The target is an invasion associated locus B family protein from Thauera.

Target sequence: MLKARAPRAIPLLLSLSLLLAPSMLRAQVAQGERFGDWVYECQALSGASKACALVQVHSFGEGDKRSVRFNISRPPQGGGVGMSVVVPLGIHLPNGIRGDVDGKNGFAMTPLTCVAQGCIATVPLDAGMIEALKAGRVLNLEFYGNAGRQQVKVAGSLKGITSGLRASGLD

Starting nanobody, numbered sequentially along the chain: EVQLVESGGGLVQAGGSLRLSCAASGSTPGIIARGWYRQAPGKQRVVVASIDSDGSTLYSNSVKGRFTISRDNAKNTVYLQMNSLKPEDTAVYYCWLFGRFGFLYWGQGTQVTVSS

A model of the two together, with the target as the first chain:
């Protein structure tokens, strides 16, 4: 005879499917997905691995012709989360590149190099700074142009930073 | 998976030479620049040298004329030739790679020790 078998399971496997369904229904972050004013970006690595960053491009100056790029990422070989910025060429590096969150939690960025796309600077983000970013509204960046005579302040947005960091595995 | 592996560090007497290598494994589309930092005990990391995608180089004043950065794109490797070494060059040397979209990758560092 048959059957009896049909009972297997299949209904009980629907119960097992319910256990798996939460996992299968969990949303994955898509390349280019926005979290407020931040964008999730990934590049493929060998195998099935990828490296992902949380990115914001902030325009400023007359006609929004100039921009700053903020990147938050974790090195693939481990280590802590860091932030990098790309600022316009022509800045006065000896005056430094500095940031803060809402006028508090100030930090100095370490210059890396200048290339055609701009000057690059970095800073490690310890747990305290990650929490400050999550609690803040504005990520300020300050640097100097005109041979150090002109202060430039850029007010980047922290809208979406908490969900973006979580989705990127950066908190 | 991008990995940066430094090699070539060690102990050398003042006036000597070392050549550091940093091989990158994995796919890194859109490399913008590569280079070296160093960090001496109790000091902040400082720039040593960089090379961009067009082959343009930059050096810190403390190493200009003594150090030369170069690359071999076929081997996905960047080099730092360090000549006329001084005790103040003693540091952990880190290679880095800055990619499109702001991805920054670091090596684990290699120790360079210059004895007097």
């Amino acid at each position: 005879m048959l059957k009896a078998r049909a009972p297997r399971a299949i209904p009980l496997l629907l119960s097992l499917s319910l256990l798996l369904a939460p996992s299968m229904l969990r949303a994955q972050v898509a390349q280019g997905e926005r979290f407020g004013d931040w964008v999730y970006e990934c590049q493929a690595l060998s195998g099935a691995s990828k490296a992902c960053a949380l990115v914001q491009v902030h325009s400023f100056g007359e006609g929004d012709k100039r921009s700053v790029r903020f990147n938050i990422s974790r090195p693939p070989q481990g280590g802590g989360v860091g932030m990098s910025v790309v600022v316009p060429l022509g800045i006065h590096l000896p005056n430094g590149i500095r940031g803060d969150v809402d006028g508090k939690n100030g930090f100095a960025m370490t210059p890396l190099t200048c290339v055609a796309q701009g000057c690059i600077a970095t800073v490690p983000l310890d747990a305290g700074m990650i929490e400050a970013l999550k609690a803040g509204r504005v990520l300020n960046l300050e640097f100097y142009g005109n041979a150090g005579r002109q202060q430039v302040k850029v007010a980047g947005s922290l809208k979406g930073i908490t969900s973006g960091l979580r989705a990127s595995g950066l908190d | 998976e991008v990995q940066l592996v430094e090699s070539g560090g060690g102990l050398v007497q003042a006036g000597g030479s070392l050549r550091l290598s940093c091989a990158a494994s994995g796919s890194t589309p859109g490399i913008i620049a590569r280079g070296w930092y160093r960090q001496a005990p109790g000091k902040q990391r400082v720039v040593v040298a960089s090379i961009d995608s067009d082959g343009s180089t930059l050096y810190s004043n403390s190493v200009k004329g003594r150090f030369t950065i170069s690359r071999d794109n076929a081997k996905n490797t960047v080099y730092l030739q360090m000549n006329s070494l001084k005790p103040e060059d003693t540091a952990v040397y880190y290679c880095w790679l800055f990619g499109r979209f702001g991805f920054l990758y670091w090596g684990q560092g290699t120790q360079v020790t210059v004895s007097s």

All structures and outcomes here are computed predictions, and no binding has been measured.

The first variant makes two substitutions in the nanobody's CDR3 loop, G99L and F101V. Gly99 has no consistent target contact, and Phe101 rests against the target's Glu41. Predicted binding is much stronger, and this becomes the working design. Leu99 now meets target Gln43, while Val101 nestles among target Glu41, Cys42, Gln43 and Ala51, with backbone hydrogen bonds to Gln43 and Arg69. A compact valine may let the loop sit closer than a ring does, though either substitution could supply the gain.

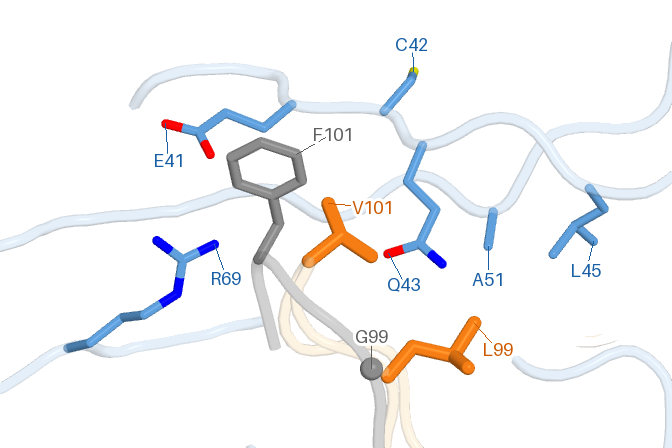
G99L and F101V near target Glu41, Gln43 and Arg69, with old side chains in gray, new ones in orange and target residues in blue. Here and below, any dashes link polar atoms that lie close in one sampled model; only those that persist from model to model count as bonds in the text.

Next come R100Q and L104G. Binder Arg100 only brushes target Gln43, Arg69 and Gln117, whereas Leu104 lies against target Leu112 and Thr122. Predicted affinity decreases sharply, so neither is kept. Gln100 grazes Gln43, and Gly104 has no lasting contact. Removing the leucine probably uncovers a hydrophobic patch and loosens the loop, although the lost charge may also matter.

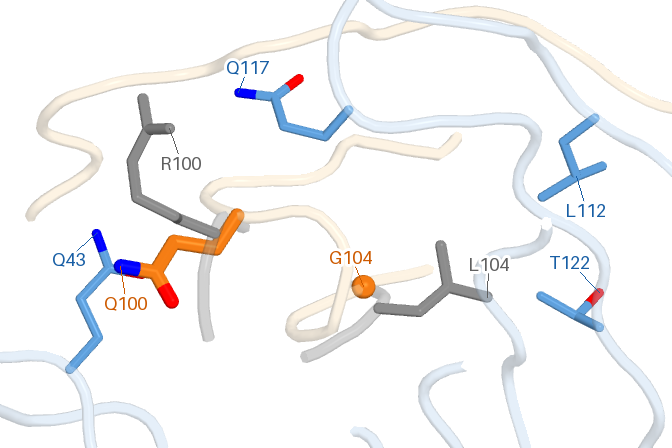
R100Q and L104G with target Gln43, Leu112, Gln117 and Thr122.

F98W and Y105L replace two CDR3 aromatics. Phe98 sits on target Val86 and Ile120, and Tyr105 on target Pro76. This variant comes out behind in the prediction and is set aside. Both new side chains keep those partners, and Trp98 also reaches target Ser84, but binder Gly102 loses its backbone hydrogen bond to that serine. The larger ring may crowd the neighboring loop.

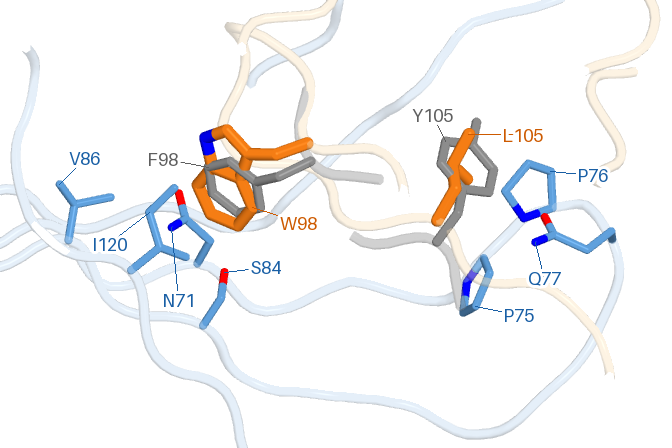
F98W and Y105L with target Pro76, Ser84, Val86 and Ile120.

Another variant pairs T28I, in CDR1, with F98Y. Thr28 has no regular partner, and Phe98 touches target Val86 and Ile120. The pair is predicted to improve binding and joins the working design. Tyr98 hydrogen bonds to target Asn71 and Ser84 while lying against Ser84, Leu112 and Ile120, and Ile28 just reaches target Leu45. Tyrosine plausibly suits a hydrophobic surface with a polar rim, though its effect is not isolated.

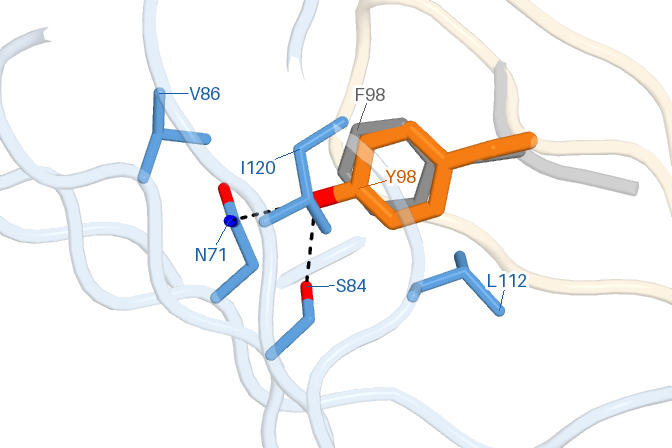
F98Y among target Asn71, Ser84, Val86, Leu112 and Ile120.

G30R and V101G follow. Binder Gly30 skims target Gln43, and Val101 fills the spot formed by target Glu41, Cys42, Gln43 and Ala51. Predicted binding is weaker, and both are dropped. Arg30 still only skims Gln43. Gly101 gives up the valine's contacts for a backbone hydrogen bond to target Asn71, which loses its bond to binder Tyr98. The missing valine side chain is the likelier cost.

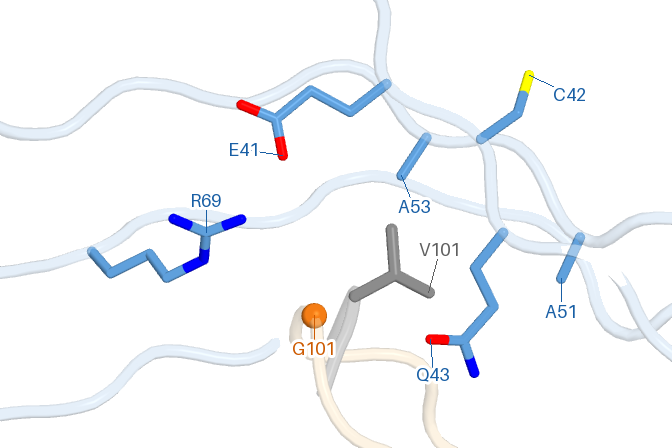
V101G beside target Glu41, Cys42, Gln43 and Ala51.

L58Q and V101T make two nonpolar positions polar. Leu58, in CDR2, touches target Cys114, and Val101 sits between the target's Glu41 to Gln43 stretch and Ala51. The change is predicted to impair binding and is not adopted. Gln58 hydrogen bonds to target Thr113 and Thr101 to Gln43, but the nanobody shifts and its Tyr98 loses its hydrogen bonds. Threonine is shaped much like valine, yet it stays snug only against Gln43. The new polar bonds apparently do not repay what is lost.

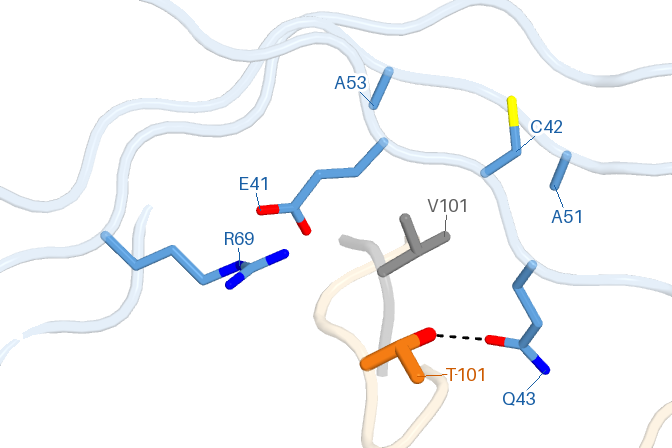
V101T beside target Glu41, Gln43, Ala51 and Arg69.

V101I and G102D alter adjacent CDR3 residues. Besides its side chain contacts, Val101 has backbone hydrogen bonds to target Gln43 and Arg69, and Gly102 has one to target Ser84. The variant comes out far behind in the prediction, leaving the working design as it is. Asp102 forms a salt bridge with Arg69 and presses against target Asn71 and Val86. However, Ile101 loses target Ala51 and the valine's backbone bonds, and binder Tyr98 loses its bond to Asn71. Extra bulk probably distorts a closely fitted loop, outweighing the charge pair.

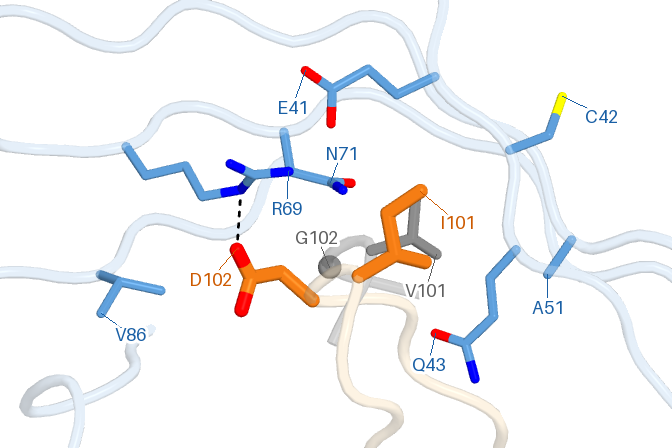
V101I and G102D with target Gln43, Arg69, Asn71 and Val86.

D52Y and F103W introduce larger, aromatic side chains. Binder Asp52 lightly touches target Val115, while Phe103 spreads across target Ala51 and Ser73 through Pro76. Predicted affinity decreases greatly, and the pair is discarded. The prediction cannot place this nanobody reliably, so there are no new contacts to interpret. Crowding at either site is only a guess.

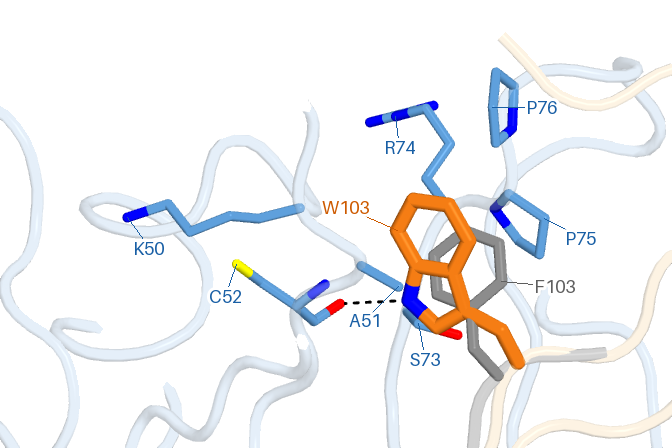
F103W with target Ala51, Ser73, Arg74, Pro75 and Pro76.

I32L and L104F keep both positions hydrophobic. In the working design, Ile32 makes glancing contact with target Val115, Gln117 and Ile120, as Leu104 does with target Pro75, Leu112 and Thr122. Together they are predicted to weaken binding substantially, so neither stays. Phe104 lies against Leu112, and Leu32 no longer reaches Ile120. These modest differences do not explain so large a loss, though side chain shape may matter at either position.

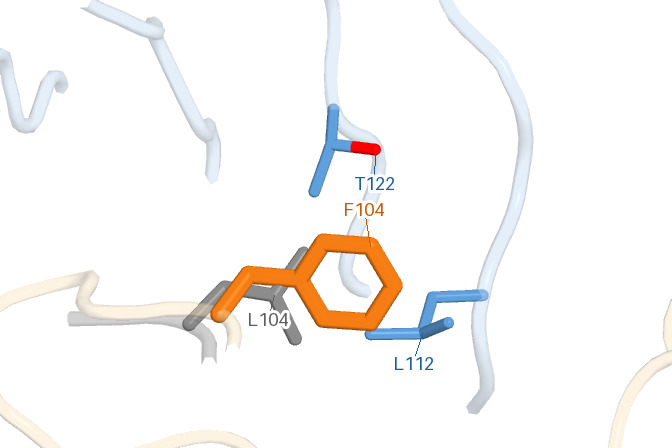
L104F next to target Leu112 and Thr122.

Y98L and Y105L turn two tyrosines into leucines. Tyr98 hydrogen bonds to target Asn71 and Ser84, and Tyr105 leans on target Pro76 and Gln77. Predicted binding is about the same, and the tyrosines are retained. The nanobody repositions, with Leu98 on target Val115 and Ile120 and Leu105 still on Pro76. New contacts, including binder Ile32 with Val115 and binder Tyr37 with target Leu112, may compensate. The hydrogen bonds of Tyr98 therefore seem replaceable.

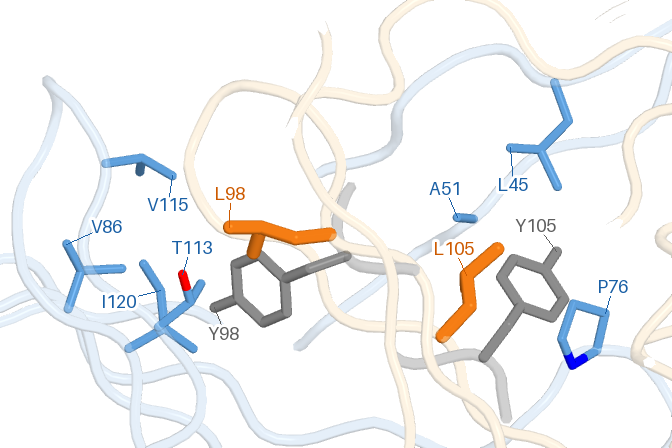
Y98L and Y105L with target Pro76, Val86, Val115 and Ile120.

Y105L appears again, now with W96I. Binder Trp96 covers target Leu112 and Thr113, while Tyr105 meets target Pro76 and Gln77. Predicted binding is far weaker, and the variant is left behind. Ile96 keeps only Leu112, Leu105 keeps only Pro76, and binder Leu58 parts from target Cys114. Since Y105L is tolerated alongside Y98L, suspicion falls on losing tryptophan's broad, flat ring, which can cover more of a strand than isoleucine.

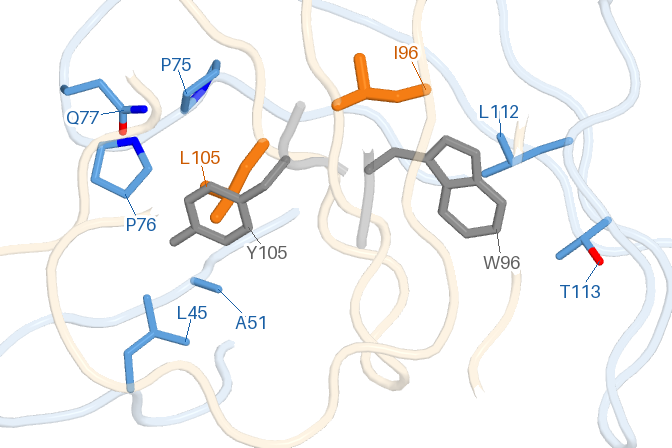
W96I and Y105L with target Pro76, Gln77, Leu112 and Thr113.

In CDR1, G30Q and I32E replace residues with only light contacts, Gly30 to target Gln43 and Ile32 to target Val115, Gln117 and Ile120. Predicted affinity decreases steeply, so both are rejected. The new residues also touch only lightly, Glu32 misses Ile120, and binder Leu58 and Val101 lose target Cys114 and Glu41, respectively. A charge beside nonpolar residues may be costly. With leucine also part of a large loss, though, position 32 may depend on isoleucine's particular shape.

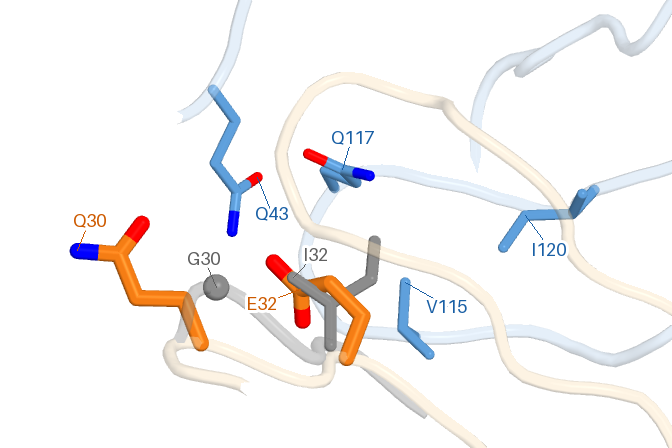
G30Q and I32E with target Gln43, Val115, Gln117 and Ile120.

I31V and F103V each shrink a side chain. Ile31 has no persistent target contact, while Phe103 spans target Ala51 and Ser73 through Pro76. This variant comes out ahead in the prediction and becomes the working design. Val31 remains away from the target, and Val103 keeps only Ala51. The contacts alone do not explain the gain. A smaller residue at 103 might let CDR3 settle more easily, or Val31 might act indirectly.

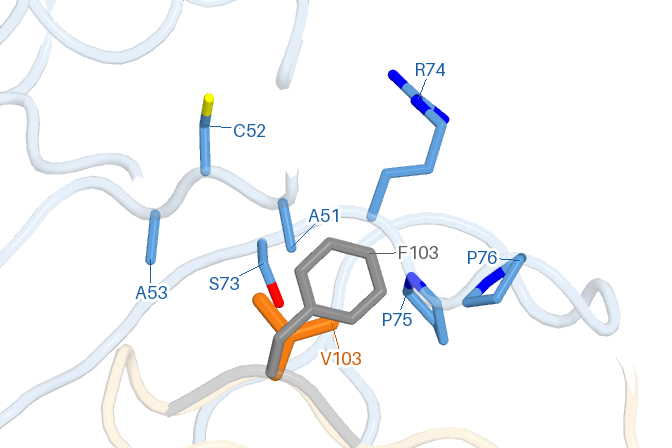
F103V with target Ala51, Ser73, Arg74, Pro75 and Pro76.

P29M and L58M bring in methionines. Binder Pro29 has a backbone hydrogen bond to target Gln43, and Leu58 contacts target Cys114. Predicted affinity is essentially unchanged, and the working design stands. Each methionine preserves its predecessor's interaction, probably because one relies on the backbone and the other on a similar nonpolar side chain. Added backbone bonds from binder Gly30 and Arg100 to Gln43 bring no evident benefit.

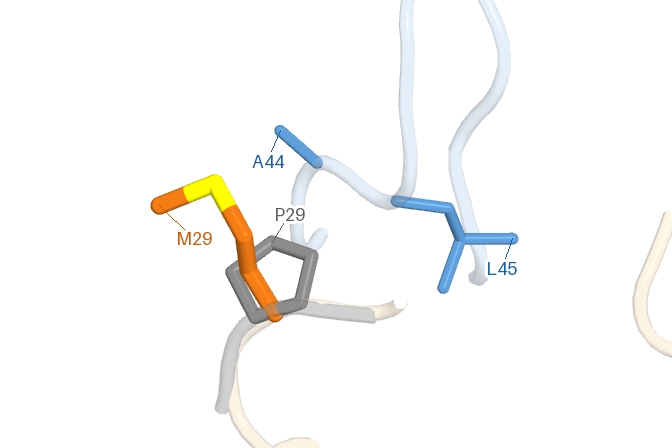
P29M near target Ala44 and Leu45.

I28Y and G30D change CDR1 where Ile28 grazes target Leu45 and Gly30 grazes target Gln43. The variant comes out roughly level in the prediction and is not carried forward. Tyr28 sits more firmly on Leu45, and Asp30 gains a backbone hydrogen bond to Gln43. These positions may be peripheral enough that closer contact adds little.

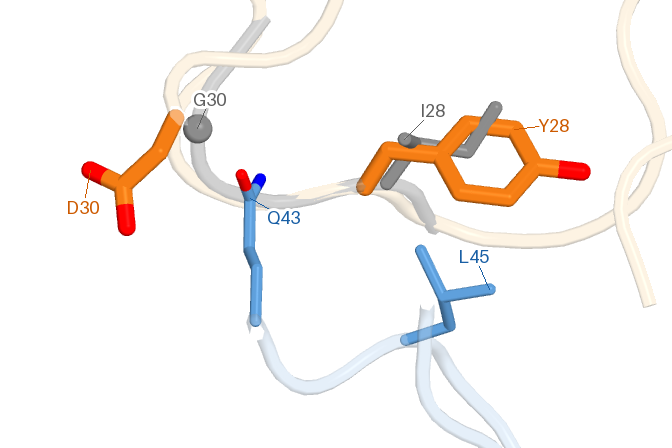
I28Y and G30D beside target Gln43 and Leu45.

L58M is also tried with L104I. Binder Leu58 touches target Cys114, and Leu104 rests on target Leu112 and Thr122. Predicted binding hardly changes, so both leucines remain. Met58 reaches target Thr113 as well as Cys114. Ile104 holds Leu112 but releases Thr122, which gains a hydrogen bond from binder Tyr37. Both sites seem to accept nonpolar replacements of similar size.

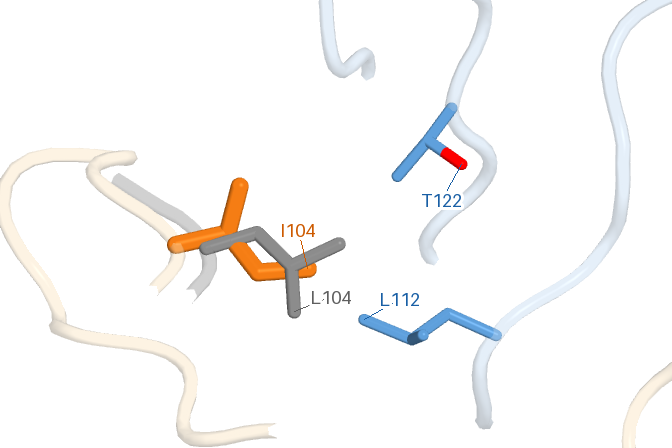
L104I next to target Leu112 and Thr122.

The best design overall carries T28I, I31V, F98Y, G99L, F101V and F103V, and its predicted binding is much stronger than that of the starting nanobody.

Final sequence: EVQLVESGGGLVQAGGSLRLSCAASGSIPGVIARGWYRQAPGKQRVVVASIDSDGSTLYSNSVKGRFTISRDNAKNTVYLQMNSLKPEDTAVYYCWLYLRVGVLYWGQGTQVTVSS

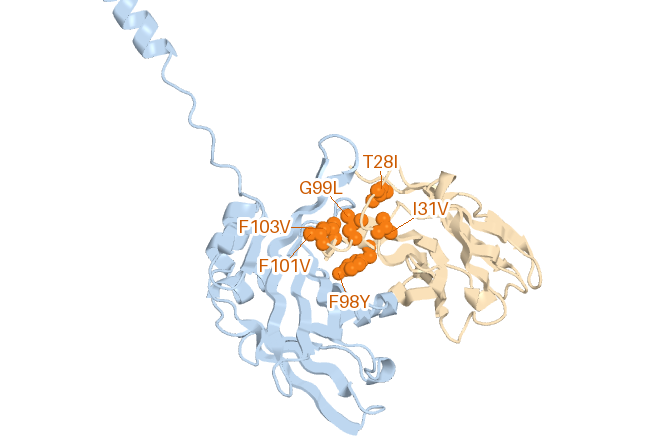
The final complex, with the target in pale blue, the nanobody in pale orange and side chains that differ from the start as orange spheres.

Against this target, the predictions favor a largely hydrophobic CDR3 fitted closely to the target's strands. Valine is the preferred residue at binder position 101, beside target Glu41 to Gln43 and Ala51, with Leu99 and Gly102 nearby and a compact valine at 103. Around target Leu112, they favor broad Trp96 and a medium aliphatic residue, leucine or isoleucine, at 104. Binder Tyr98 links that hydrophobic patch to target Asn71 and Ser84, although leucine can serve in a shifted arrangement. Outside CDR3, they favor keeping Ile32 and placing leucine or methionine at 58 against target Cys114, while binder positions 28 to 30 tolerate some variety.

Because the substitutions come in pairs, preferences at single positions remain inferences. The predictions argue against stripping the side chains from binder positions 101 or 104, shrinking 96, introducing larger rings at 98, 103 or 104, making 32, 58 or 101 polar, and adding bulk at 101 and 102. A new hydrogen bond or salt bridge appears to be a poor trade when it disturbs the fit of the loop.